A binder for this target has to solve a mixed problem. The surface it must cover is rich in leucine, proline and other nonpolar side chains, which are best covered by nonpolar partners that keep water out. Yet acidic and basic residues are scattered among them, and a charge buried without a partner is costly. A good binder therefore needs grease and charge, each in its proper place.

The target is an EthD domain-containing protein from Mycobacterium, and the sequence used here may be only one domain of it. Everything said below about structure and binding comes from computed predictions; none of it has been measured.

Target sequence: MAGKGIFLVVSRPTSPEDDVEFNRWYNEHHVPDSLLLPGFVRARRFRLAKEQLLPERATAPGFEYVTIYEIDDVDLVPDARALLPRLMGVSAQFFTDALDRDTMRAFVFEQVADIDEPTVLPDGVAALADVPSPSSP

The binder is a minibinder of 71 residues, and at the outset the modelling finds no reliable placement for it on the target.

Starting binder sequence: SRRERLLRELRELFDFDDEDDDDAFEEILYLYFYYKARERGLPPPPFADFDFTPEQYEKGRKLYDAIKRMR

This is the structural model for those sequences.
């Protein structure tokens, strides 16, 4: 059973003025070209949201965007790594100056679980907001 | 995967010997970026060690066009 995973990249444009070019380059060149790598099957891009669920845990992140590449077999990562210098070389003239290379971080993660079922609440309770507050002991 | 779809298209277009897909893939990767650059009026990509025939260049152009349609 092949191990699924992701390649997760956190990044930001070099300045606010570069945001449009940064996103154009990512969407039109970098992501589609990176999907040529062995095992890379899909990508989704996200911008840091204004509203954070845990704001005090989201201070000073050092990035503004996350790109998540789905990998259908992490055993192909060494093959992708071996091809990467070739891909970078043949695509060099398309690379943007708008990417802040000093702060970019990139990681491969293996999938450890696939969970899509929520907690089943007691009969007759439709949402968390319906759960009574515990009484004082 | 996208790579697997690309290799399938390559086999159909180029009548590929699939005995050594990784070496053939690197050559086709170069040809893909060759036409991407050419369409934009840019010089050929670096690492042009290959001595492609006119027939191979024509197949590379067809591949580039096919991949564009897949996007």
């Amino acid at each position: 059973m092949a191990g699924k995973g992701i390649f997760l990249v956190v990044s930001r444009p070099t300045s606010p003025e570069d945001d449009v070019e940064f996103n154009r380059w990512y969407n039109e060149h970098h992501v589609p070209d990176s999907l040529l790598l062995p095992g890379f099957v899909r990508a989704r891009r996200f911008r840091l949201a204004k509203e954070q669920l845990l704001p005090e845990r989201a201070t000073a992140p050092g990035f503004e965007y996350v790109t998540i590449y789905e990998i259908d077999d992490v055993d192909l990562v060494p093959d992708a790594r071996a091809l990467l210098p070739r891909l970078m070389g043949v695509s060099a003239q398309f690379f943007t100056d708008a990417l802040d290379r000093d702060t970019m971080r990139a990681f491969v993660f293996e999938q450890v679980a696939d969970i899509d079922e929520p907690t089943v609440l007691p009969d007759g309770v439709a949402a968390l907001a319906d759960v009574p507050s515990p009484s004082s002991p | 995967s996208r790579r697997e779809r690309l290799l399938r298209e390559l086999r159909e277009l180029f009548d590929f010997d699939d005995e050594d897909d990784d070496d053939a893939f690197e050559e086709i990767l170069y040809l893909y970026f060759y036409y991407k650059a050419r369409e934009r009026g840019l010089p050929p990509p670096p690492f042009a060690d290959f001595d492609f025939t006119p027939e191979q260049y024509e197949k590379g152009r067809k591949l580039y066009d096919a991949i564009k349609r897949m996007r």

The site includes target helix residues H29, D33, L35, L36, L83, R86, L87, V90 and F94, along with loop residues such as P38, G39 and D72. Each trial below changes the parent, meaning the best design so far.

## Trial 1: R2Y

Binder R2 sits near the start of helix 1. With no dependable pose for the parent, no contact can be assigned to it. Tyrosine removes the positive charge and brings an aromatic ring that still carries a polar group. Is that enough to change the prediction?

It is not: R2Y scores level with the parent, which stays as it was. Y2 has no dependable placement either, so the contacts offer no explanation. A substitution is hard to interpret when the model cannot say where the binder sits.

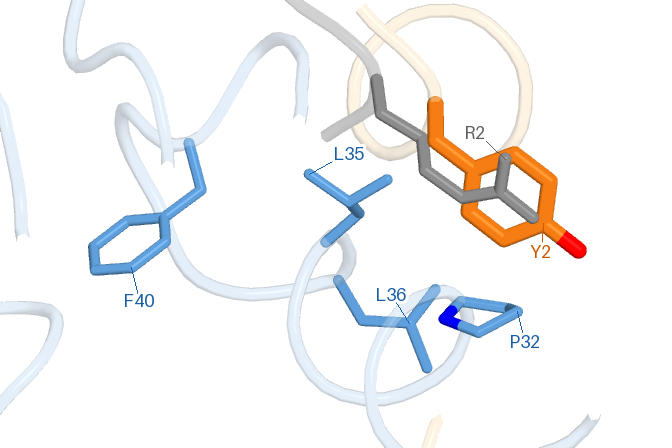
Close-up of R2Y, with the old side chain in gray, the new one in orange and target residues P32, L35, L36 and F40 in blue. Only one of the repeated predictions is pictured each time, with dashes for its possible hydrogen bonds; some don't hold up in repeat predictions, and the text doesn't count them.

## Trial 2: R40F

Binder R40 lies near the end of helix 2, and it too starts without an assignable contact. Phenylalanine exchanges a long, charged side chain for a flat, nonpolar ring. Which would this surface rather meet?

R40F scores above the parent, and it is carried forward. F40 now rests against H29 and F94 of the target. Both of those side chains are aromatic, so a nonpolar ring is probably better company for them than a charged arginine.

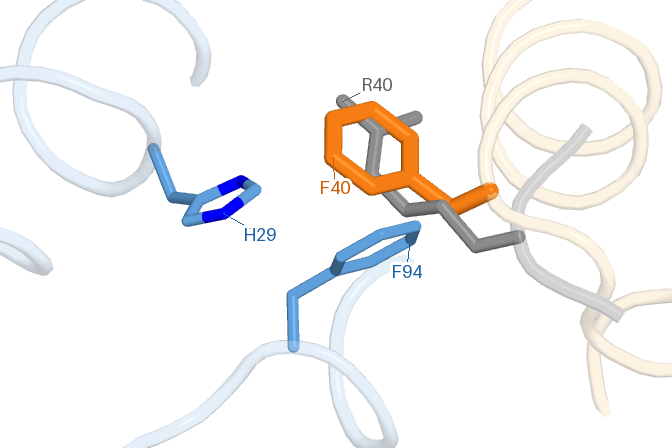
Close-up of R40F beside target residues H29 and F94.

## Trial 3: P43H

Binder P43 is in the loop after helix 2, where its backbone makes a hydrogen bond to target Q93. Histidine would leave a backbone in place but swap the compact nonpolar ring of proline for a larger, polar one. Since the bond does not come from the side chain, does the side chain matter?

In the predictions it matters a great deal. P43H scores far below the parent and is dropped. H43 has no reliable placement, and the hydrogen bond to Q93 is no longer seen. The polar ring may suit this loop poorly, though the contacts alone do not show why the loss is so large.

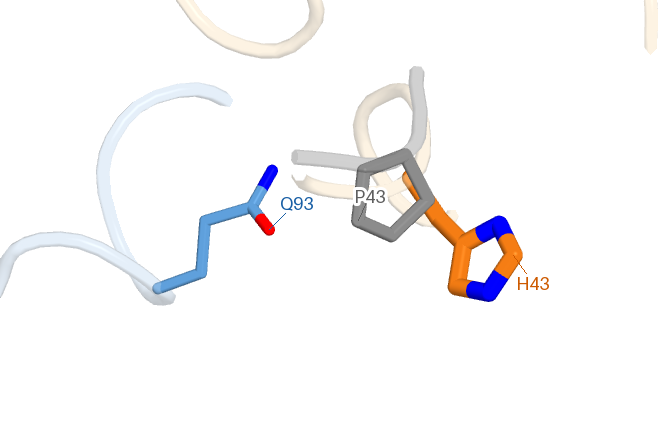
Close-up of P43H beside target residue Q93.

## Trial 4: E9I

Binder E9 is in helix 1 and has no lasting contact with the target. Isoleucine would replace its negative charge with a branched, nonpolar side chain. Can a residue that does not touch the target alter the predicted binding?

It can, at least in silico, where E9I outperforms the parent and becomes part of the new one. I9 makes no lasting target contact either. The differences appear elsewhere: binder R2 now lies against target L35 and hydrogen-bonds to its backbone, and binder R3 reaches target G39, while binder L29 gives up target L87. How a change at position 9 leads to these shifts is not explained by the contacts.

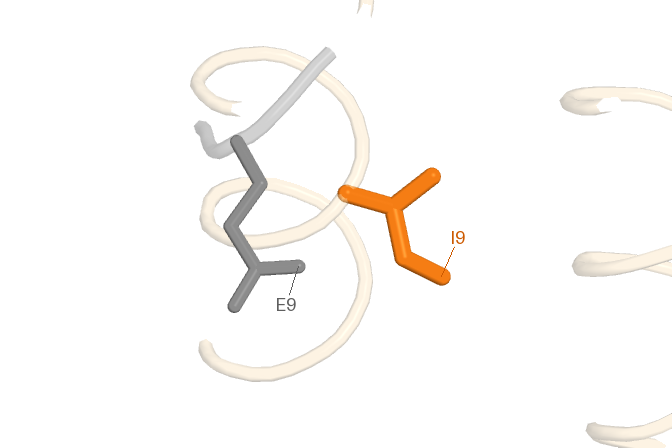
Close-up of E9I, with the old binder laid onto the new pose and no target residue close enough to be drawn.

## Trial 5: R71E

Binder R71 is the last residue of the chain, and in this parent it makes only slight contact with target E28 and P32. Glutamate reverses its charge. Does a residue so loosely engaged have much influence?

Here it has little, as R71E scores about the same as the parent and is not adopted. E71 rests against target P32. Around it the contacts are reshuffled: binder R3 gains target P38 but loses its packing and salt bridge with target D72, binder K36 gains target H29, and binder E19 leaves target L76. The near tie probably reflects how little R71 contributes in this parent.

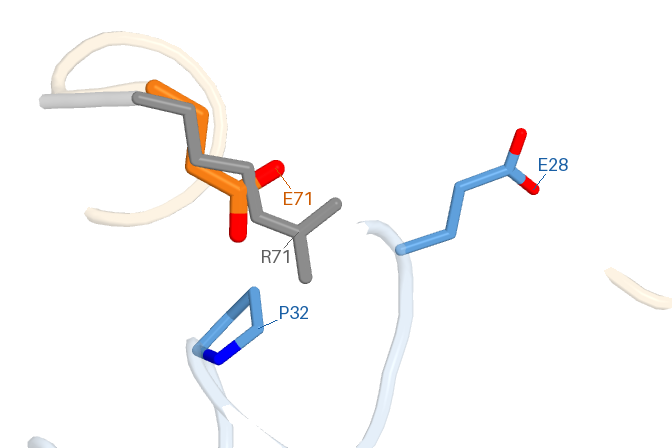
Close-up of R71E beside target residues E28 and P32.

## Trial 6: L29Q

Binder L29 sits in helix 2 and lies against target L36 and L83. Glutamine is similar in length but ends in a polar amide. Would such a side chain be at home between two leucines?

The prediction says no, and by a wide margin: L29Q scores far below the parent, which is kept. Q29 touches target L87 instead of L36 and L83. Binder E19 gains a hydrogen bond to the backbone of target G39, but this does not rescue the design. The likely cause is polarity, since an amide is a poor substitute for a nonpolar side chain among leucines.

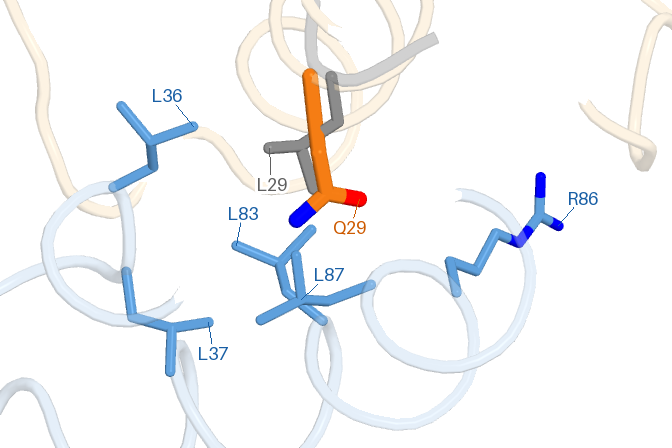
Close-up of L29Q beside target residues L36, L37, L83, R86 and L87.

## Trial 7: P43D

The loop residue P43 comes up again. In the current parent it lies against target Q93, and its backbone still hydrogen-bonds to that residue. Aspartate is small, like proline, but negatively charged. Does a smaller replacement than histidine fare any differently?

It does not. P43D underperforms the parent by a large margin in silico, and proline stays. D43 has no dependable placement, and both forms of contact with Q93 disappear. As histidine and aspartate differ in size but are both polar, the loop probably favors a nonpolar residue here.

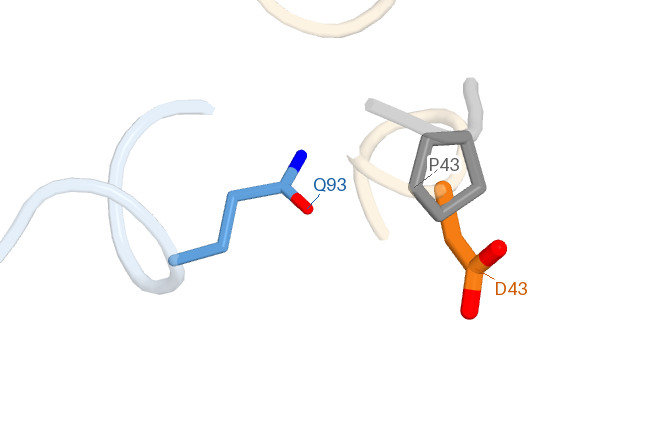
Close-up of P43D beside target residue Q93.

## Trial 8: P46S

Binder P46 closes a run of four prolines in the same loop and rests against target G89. Serine is smaller and carries a hydroxyl group. Could the loop do without this proline?

P46S scores below the parent, so the proline remains. S46 has no lasting contact with the target. Nearby, binder F33 gains target F94 and binder F47 gains target V90, but binder R3 loses target G39 and V41 as well as its salt bridge with target D72. The smaller, polar serine probably covers G89 less well, though the distant losses at R3 may matter too.

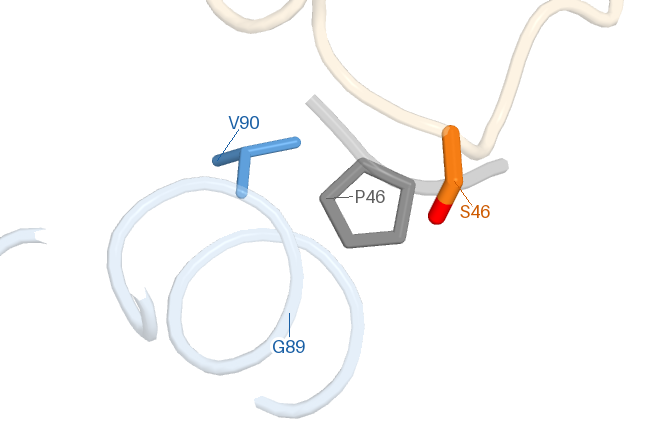
Close-up of P46S beside target residues G89 and V90.

## Trial 9: R2F/F47N

Two substitutions arrive together. In helix 1, binder R2 hydrogen-bonds to the backbone of target L35 and lies against that residue; phenylalanine would give up the charge for a nonpolar ring. In the loop, binder F47 rests against target R86 and G89; asparagine would replace its ring with a small polar side chain. One change adds grease and the other removes it, so where does the pair end up?

The pair scores far above the parent, and both substitutions are carried forward. F2 keeps its contact with L35 without the hydrogen bond, while N47 has no lasting contact with the target. Elsewhere, binder L29 gains target R86, binder R71 gains a hydrogen bond to the backbone of target P32, and binder P43 no longer packs against target Q93. A nonpolar ring plausibly suits L35, but the two changes were never separated, so neither can be given the credit.

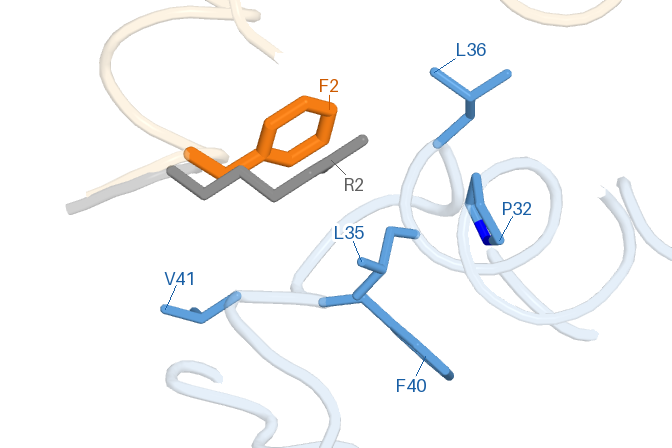
Close-up of R2F beside target residues P32, L35, L36, F40 and V41.

## Trial 10: K36M

Binder K36, in helix 2, does several jobs at once: it hydrogen-bonds to target H29, forms a salt bridge with target D33 and lies against target F94. Methionine is also long and flexible but has no charge. Is the reach of the side chain enough?

The reach does not suffice in the model, where K36M scores far below the parent and is rejected. M36 has no reliable placement on the target. The probable reason is the missing positive charge, which leaves D33 without its partner.

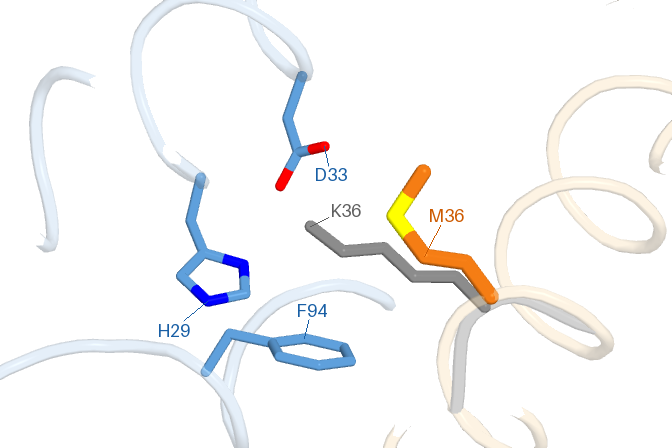
Close-up of K36M, with the variant laid onto the earlier design's pose, beside target residues H29, D33 and F94.

## Trial 11: D49Q

Binder D49 is a loop residue that forms a salt bridge with target R86. Glutamine is longer and can still hydrogen-bond, but it is neutral. Will a hydrogen bond do the work of a charge pair?

Not fully, according to the prediction: D49Q scores below the parent, and aspartate is retained. Q49 does hydrogen-bond to R86, so the two residues remain in touch. What has gone is the attraction between opposite charges, which is the likely source of the loss.

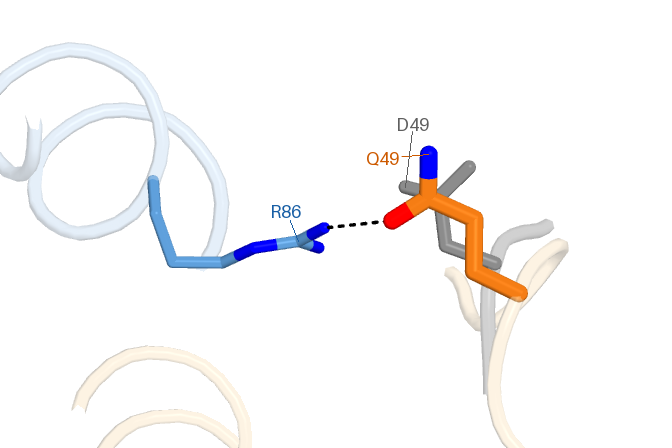
Close-up of D49Q beside target residue R86.

## Trial 12: K36R

At binder position 36, lysine still holds target H29, D33 and F94. Arginine keeps the positive charge but has a bulkier head. If charge is what counts, should the two be interchangeable?

They are not interchangeable in silico, where K36R underperforms the parent by a large margin. Surprisingly, R36 keeps all the contacts of the lysine: the hydrogen bond to H29, the salt bridge with D33 and the packing against F94. Other residues shift, with binder F2 gaining target L36, binder L29 gaining target L87 and V90, and binder R3 losing its packing against target G39, V41 and D72. The larger head may disturb the fit, but the local contacts do not explain so heavy a penalty. Lysine stays.

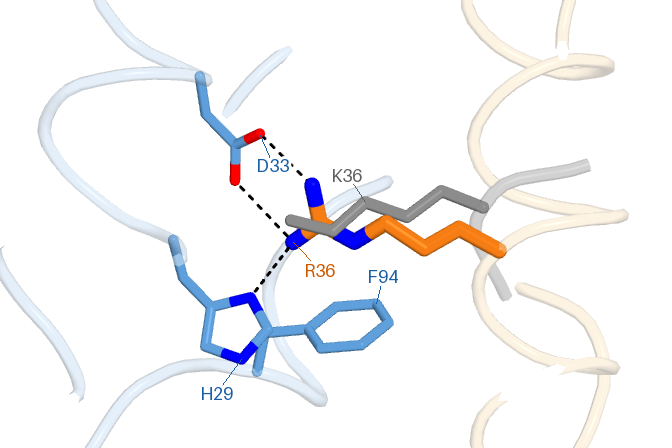
Close-up of K36R beside target residues H29, D33 and F94.

## Trial 13: A37F

Binder A37, next along helix 2, only grazes target Q93 and F94. Phenylalanine would offer these neighbors a much larger nonpolar surface. Does more contact mean a better design?

This time it does not, and A37F scores far below the parent, which is unchanged. F37 does gain contact, reaching target V90, Q93 and F94. In exchange, binder L29 loses target L83, binder L42 loses target Q93, and the backbone of binder P43 loses its hydrogen bond to Q93. The ring is probably too big for the space, displacing contacts the parent already has.

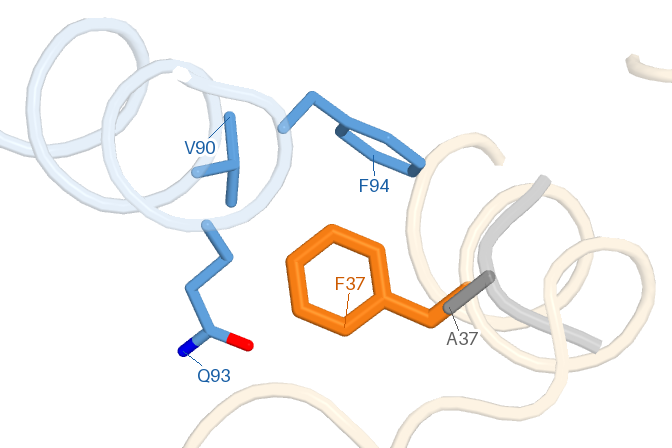
Close-up of A37F beside target residues V90, Q93 and F94.

## Trial 14: E19A

Binder E19 is in the loop between the first two helices and rests against target L76. Alanine removes both its charge and most of its length. Since a leucine has no use for a charge, is the glutamate dispensable?

The prediction favors keeping it, because E19A scores below the parent. A19 has no lasting contact with the target. Binder R3 gains target P38 but loses its packing against target D72, binder D22 loses target D79, and binder F25 loses target P38. Alanine is probably too short to cover L76, although the other losses could also contribute.

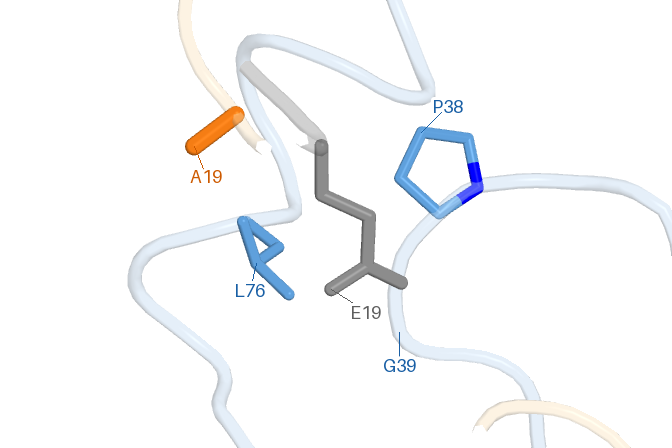
Close-up of E19A beside target residues P38, G39 and L76.

## Trial 15: K36L

Binder K36 is still paired with target D33, hydrogen-bonded to target H29 and in contact with target F94. Leucine is nonpolar, like much of the surrounding surface, and more compact than methionine. Could a greasy side chain of another shape take over?

It could not in the model: K36L scores far below the parent, and lysine is kept again. L36 has no dependable placement. Like methionine, leucine cannot pair with the negative charge of D33, which probably accounts for much of the loss.

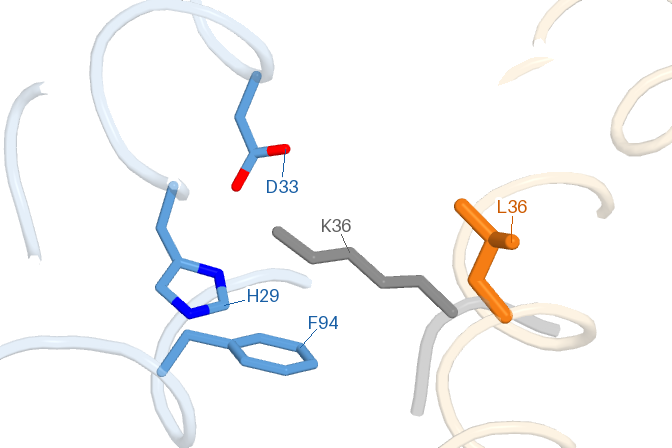
Close-up of K36L, with the variant laid onto the earlier design's pose, beside target residues H29, D33 and F94.

## Trial 16: F33L

Binder F33, in the middle of helix 2, touches five target residues: D33, L36, L87, V90 and S91. Leucine is also nonpolar, but smaller and without a ring. Is being greasy enough at this position?

Apparently not, since F33L underperforms the parent by a large margin in silico, and phenylalanine stays. L33 has no reliable placement on the target. The inference is one of size: leucine probably cannot cover all that the broad ring covers.

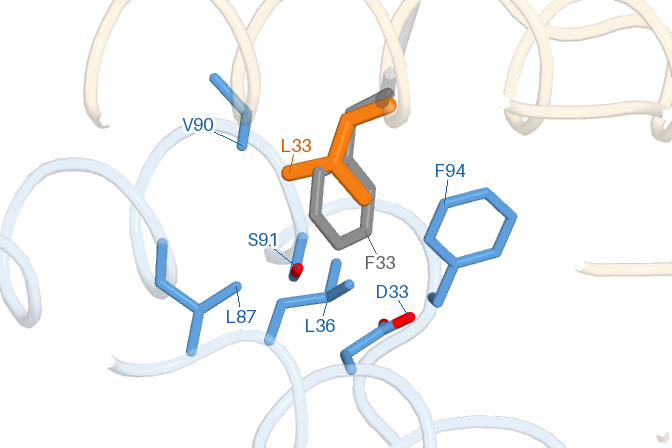
Close-up of F33L beside target residues D33, L36, L87, V90, S91 and F94.

## Trial 17: E26L

Binder E26, near the start of helix 2, lies against target L83 and R86 and forms a salt bridge with R86. Leucine would match L83 in character but has no charge to offer R86. Which neighbor has the stronger claim?

The model sides with R86, as E26L scores far below the parent and is not adopted. L26 still touches both L83 and R86, but the salt bridge is gone. Binder L29 also trades target L83 for L87, and binder F25 loses target P38. The lost charge pair is the likeliest reason, because the packing at this position survives.

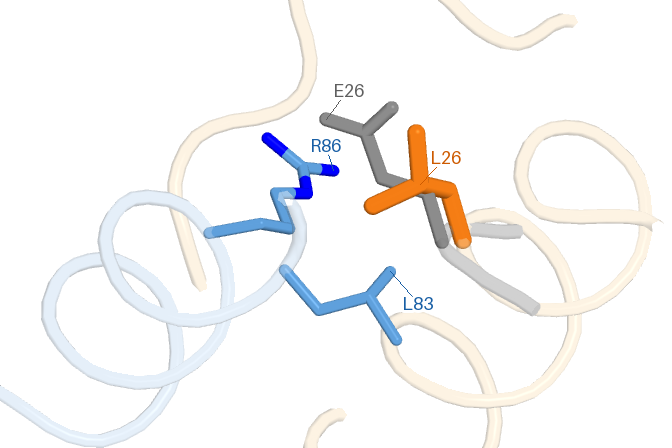
Close-up of E26L beside target residues L83 and R86.

## Trial 18: R3M

Binder R3, in helix 1, lies against target G39, V41 and D72 and forms a salt bridge with D72. Methionine keeps some length and flexibility while giving up the charge. Can it hold this corner of the site?

Only in part, it seems: R3M scores below the parent, so arginine is retained. M3 still touches V41 but no longer reaches G39 or D72. Farther away, binder E19 loses target L76, binder D22 loses target D79 and binder F25 loses target P38. Without its positive charge, the residue has nothing to pair with D72, which probably explains some of the drop.

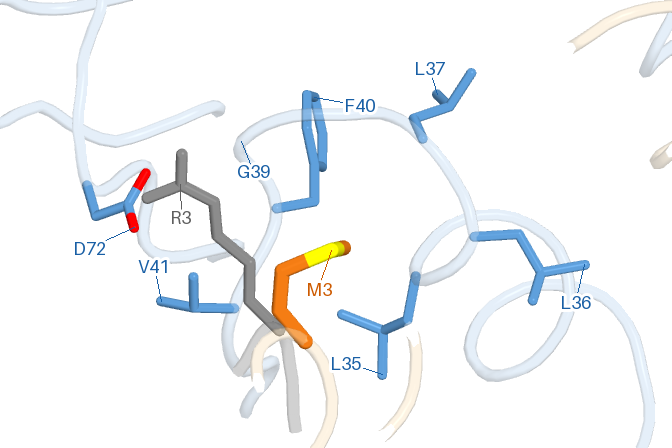
Close-up of R3M beside target residues L35, L36, L37, G39, F40, V41 and D72.

## Trial 19: R71E

This substitution has been seen before, but the parent has changed since. Binder R71 now hydrogen-bonds to the backbone of target P32 and rests against that residue. Does the same reversal of charge give the same result?

The result is very different: R71E now scores far below the parent, and arginine stays. E71 has no lasting contact with the target. The arginine probably has more to lose in this parent than in the earlier one, where its contact was slight. A substitution's effect belongs to the design that carries it, not to the residue alone.

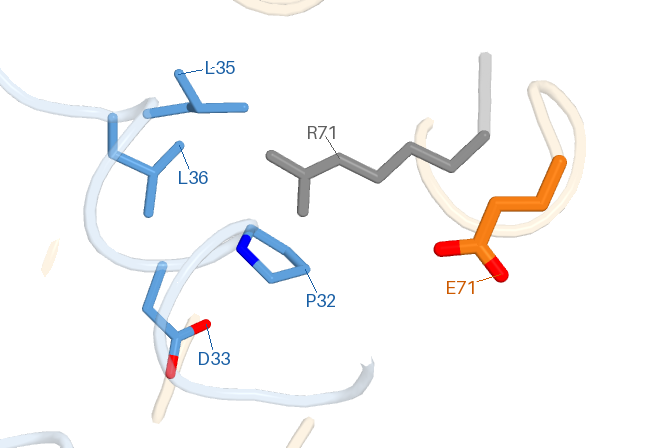
Close-up of R71E beside target residues P32, D33, L35 and L36.

## The design that stands

The best design is the parent that emerged from trial 9. It differs from the start by R2F, E9I, R40F and F47N, scores far above it in silico, and has a confidently predicted interface.

Final binder sequence: SFRERLLRILRELFDFDDEDDDDAFEEILYLYFYYKAREFGLPPPPNADFDFTPEQYEKGRKLYDAIKRMR

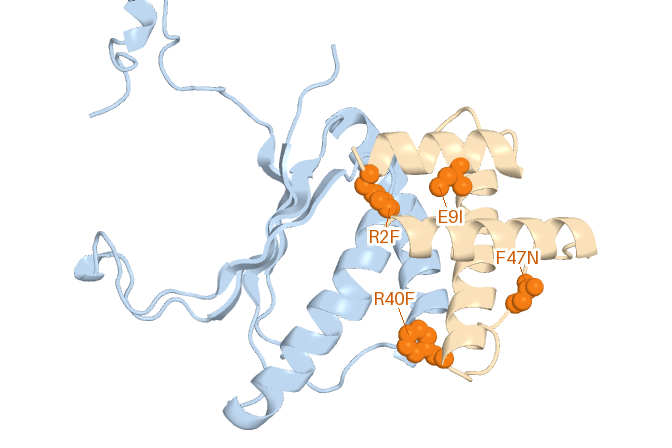
The whole final complex, with the target in pale blue, the binder in pale orange and the side chains that differ from the start shown as orange spheres.

## What this target wants from a binder

The predictions favor a nonpolar core on helix 2, bordered by well-matched charges. Within that core, position 33 wants the full ring of phenylalanine, and position 29 wants a nonpolar side chain such as leucine rather than a polar amide. At position 40, phenylalanine suits the aromatic pair of target H29 and F94 better than arginine does. Position 37 should stay small, since a large ring there costs more than its extra contacts return.

The charges need equal care. An acid at position 26 and another at position 49 both answer target R86, and neutral replacements score lower at each. Arginine at position 3 answers target D72. Position 36 is the strictest: it faces target D33, and neither the uncharged side chains nor arginine matches lysine. Charge seems necessary there but is not sufficient.

In the loops, prolines at positions 43 and 46 are worth keeping, as is glutamate at position 19, which covers target L76 better than alanine. Arginine at position 71 matters once it holds the backbone of target P32.

Some lessons remain open. Phenylalanine at position 2 and asparagine at position 47 were gained together, so their separate worth is unknown, and the benefit of isoleucine at position 9 has no explanation in direct contacts. Binder D22 also sits close to target D79, a pairing of like charges that no trial altered directly.

What to avoid, then, is polarity placed among the leucines, grease placed where a charge needs a partner, and bulk added where the fit is already close.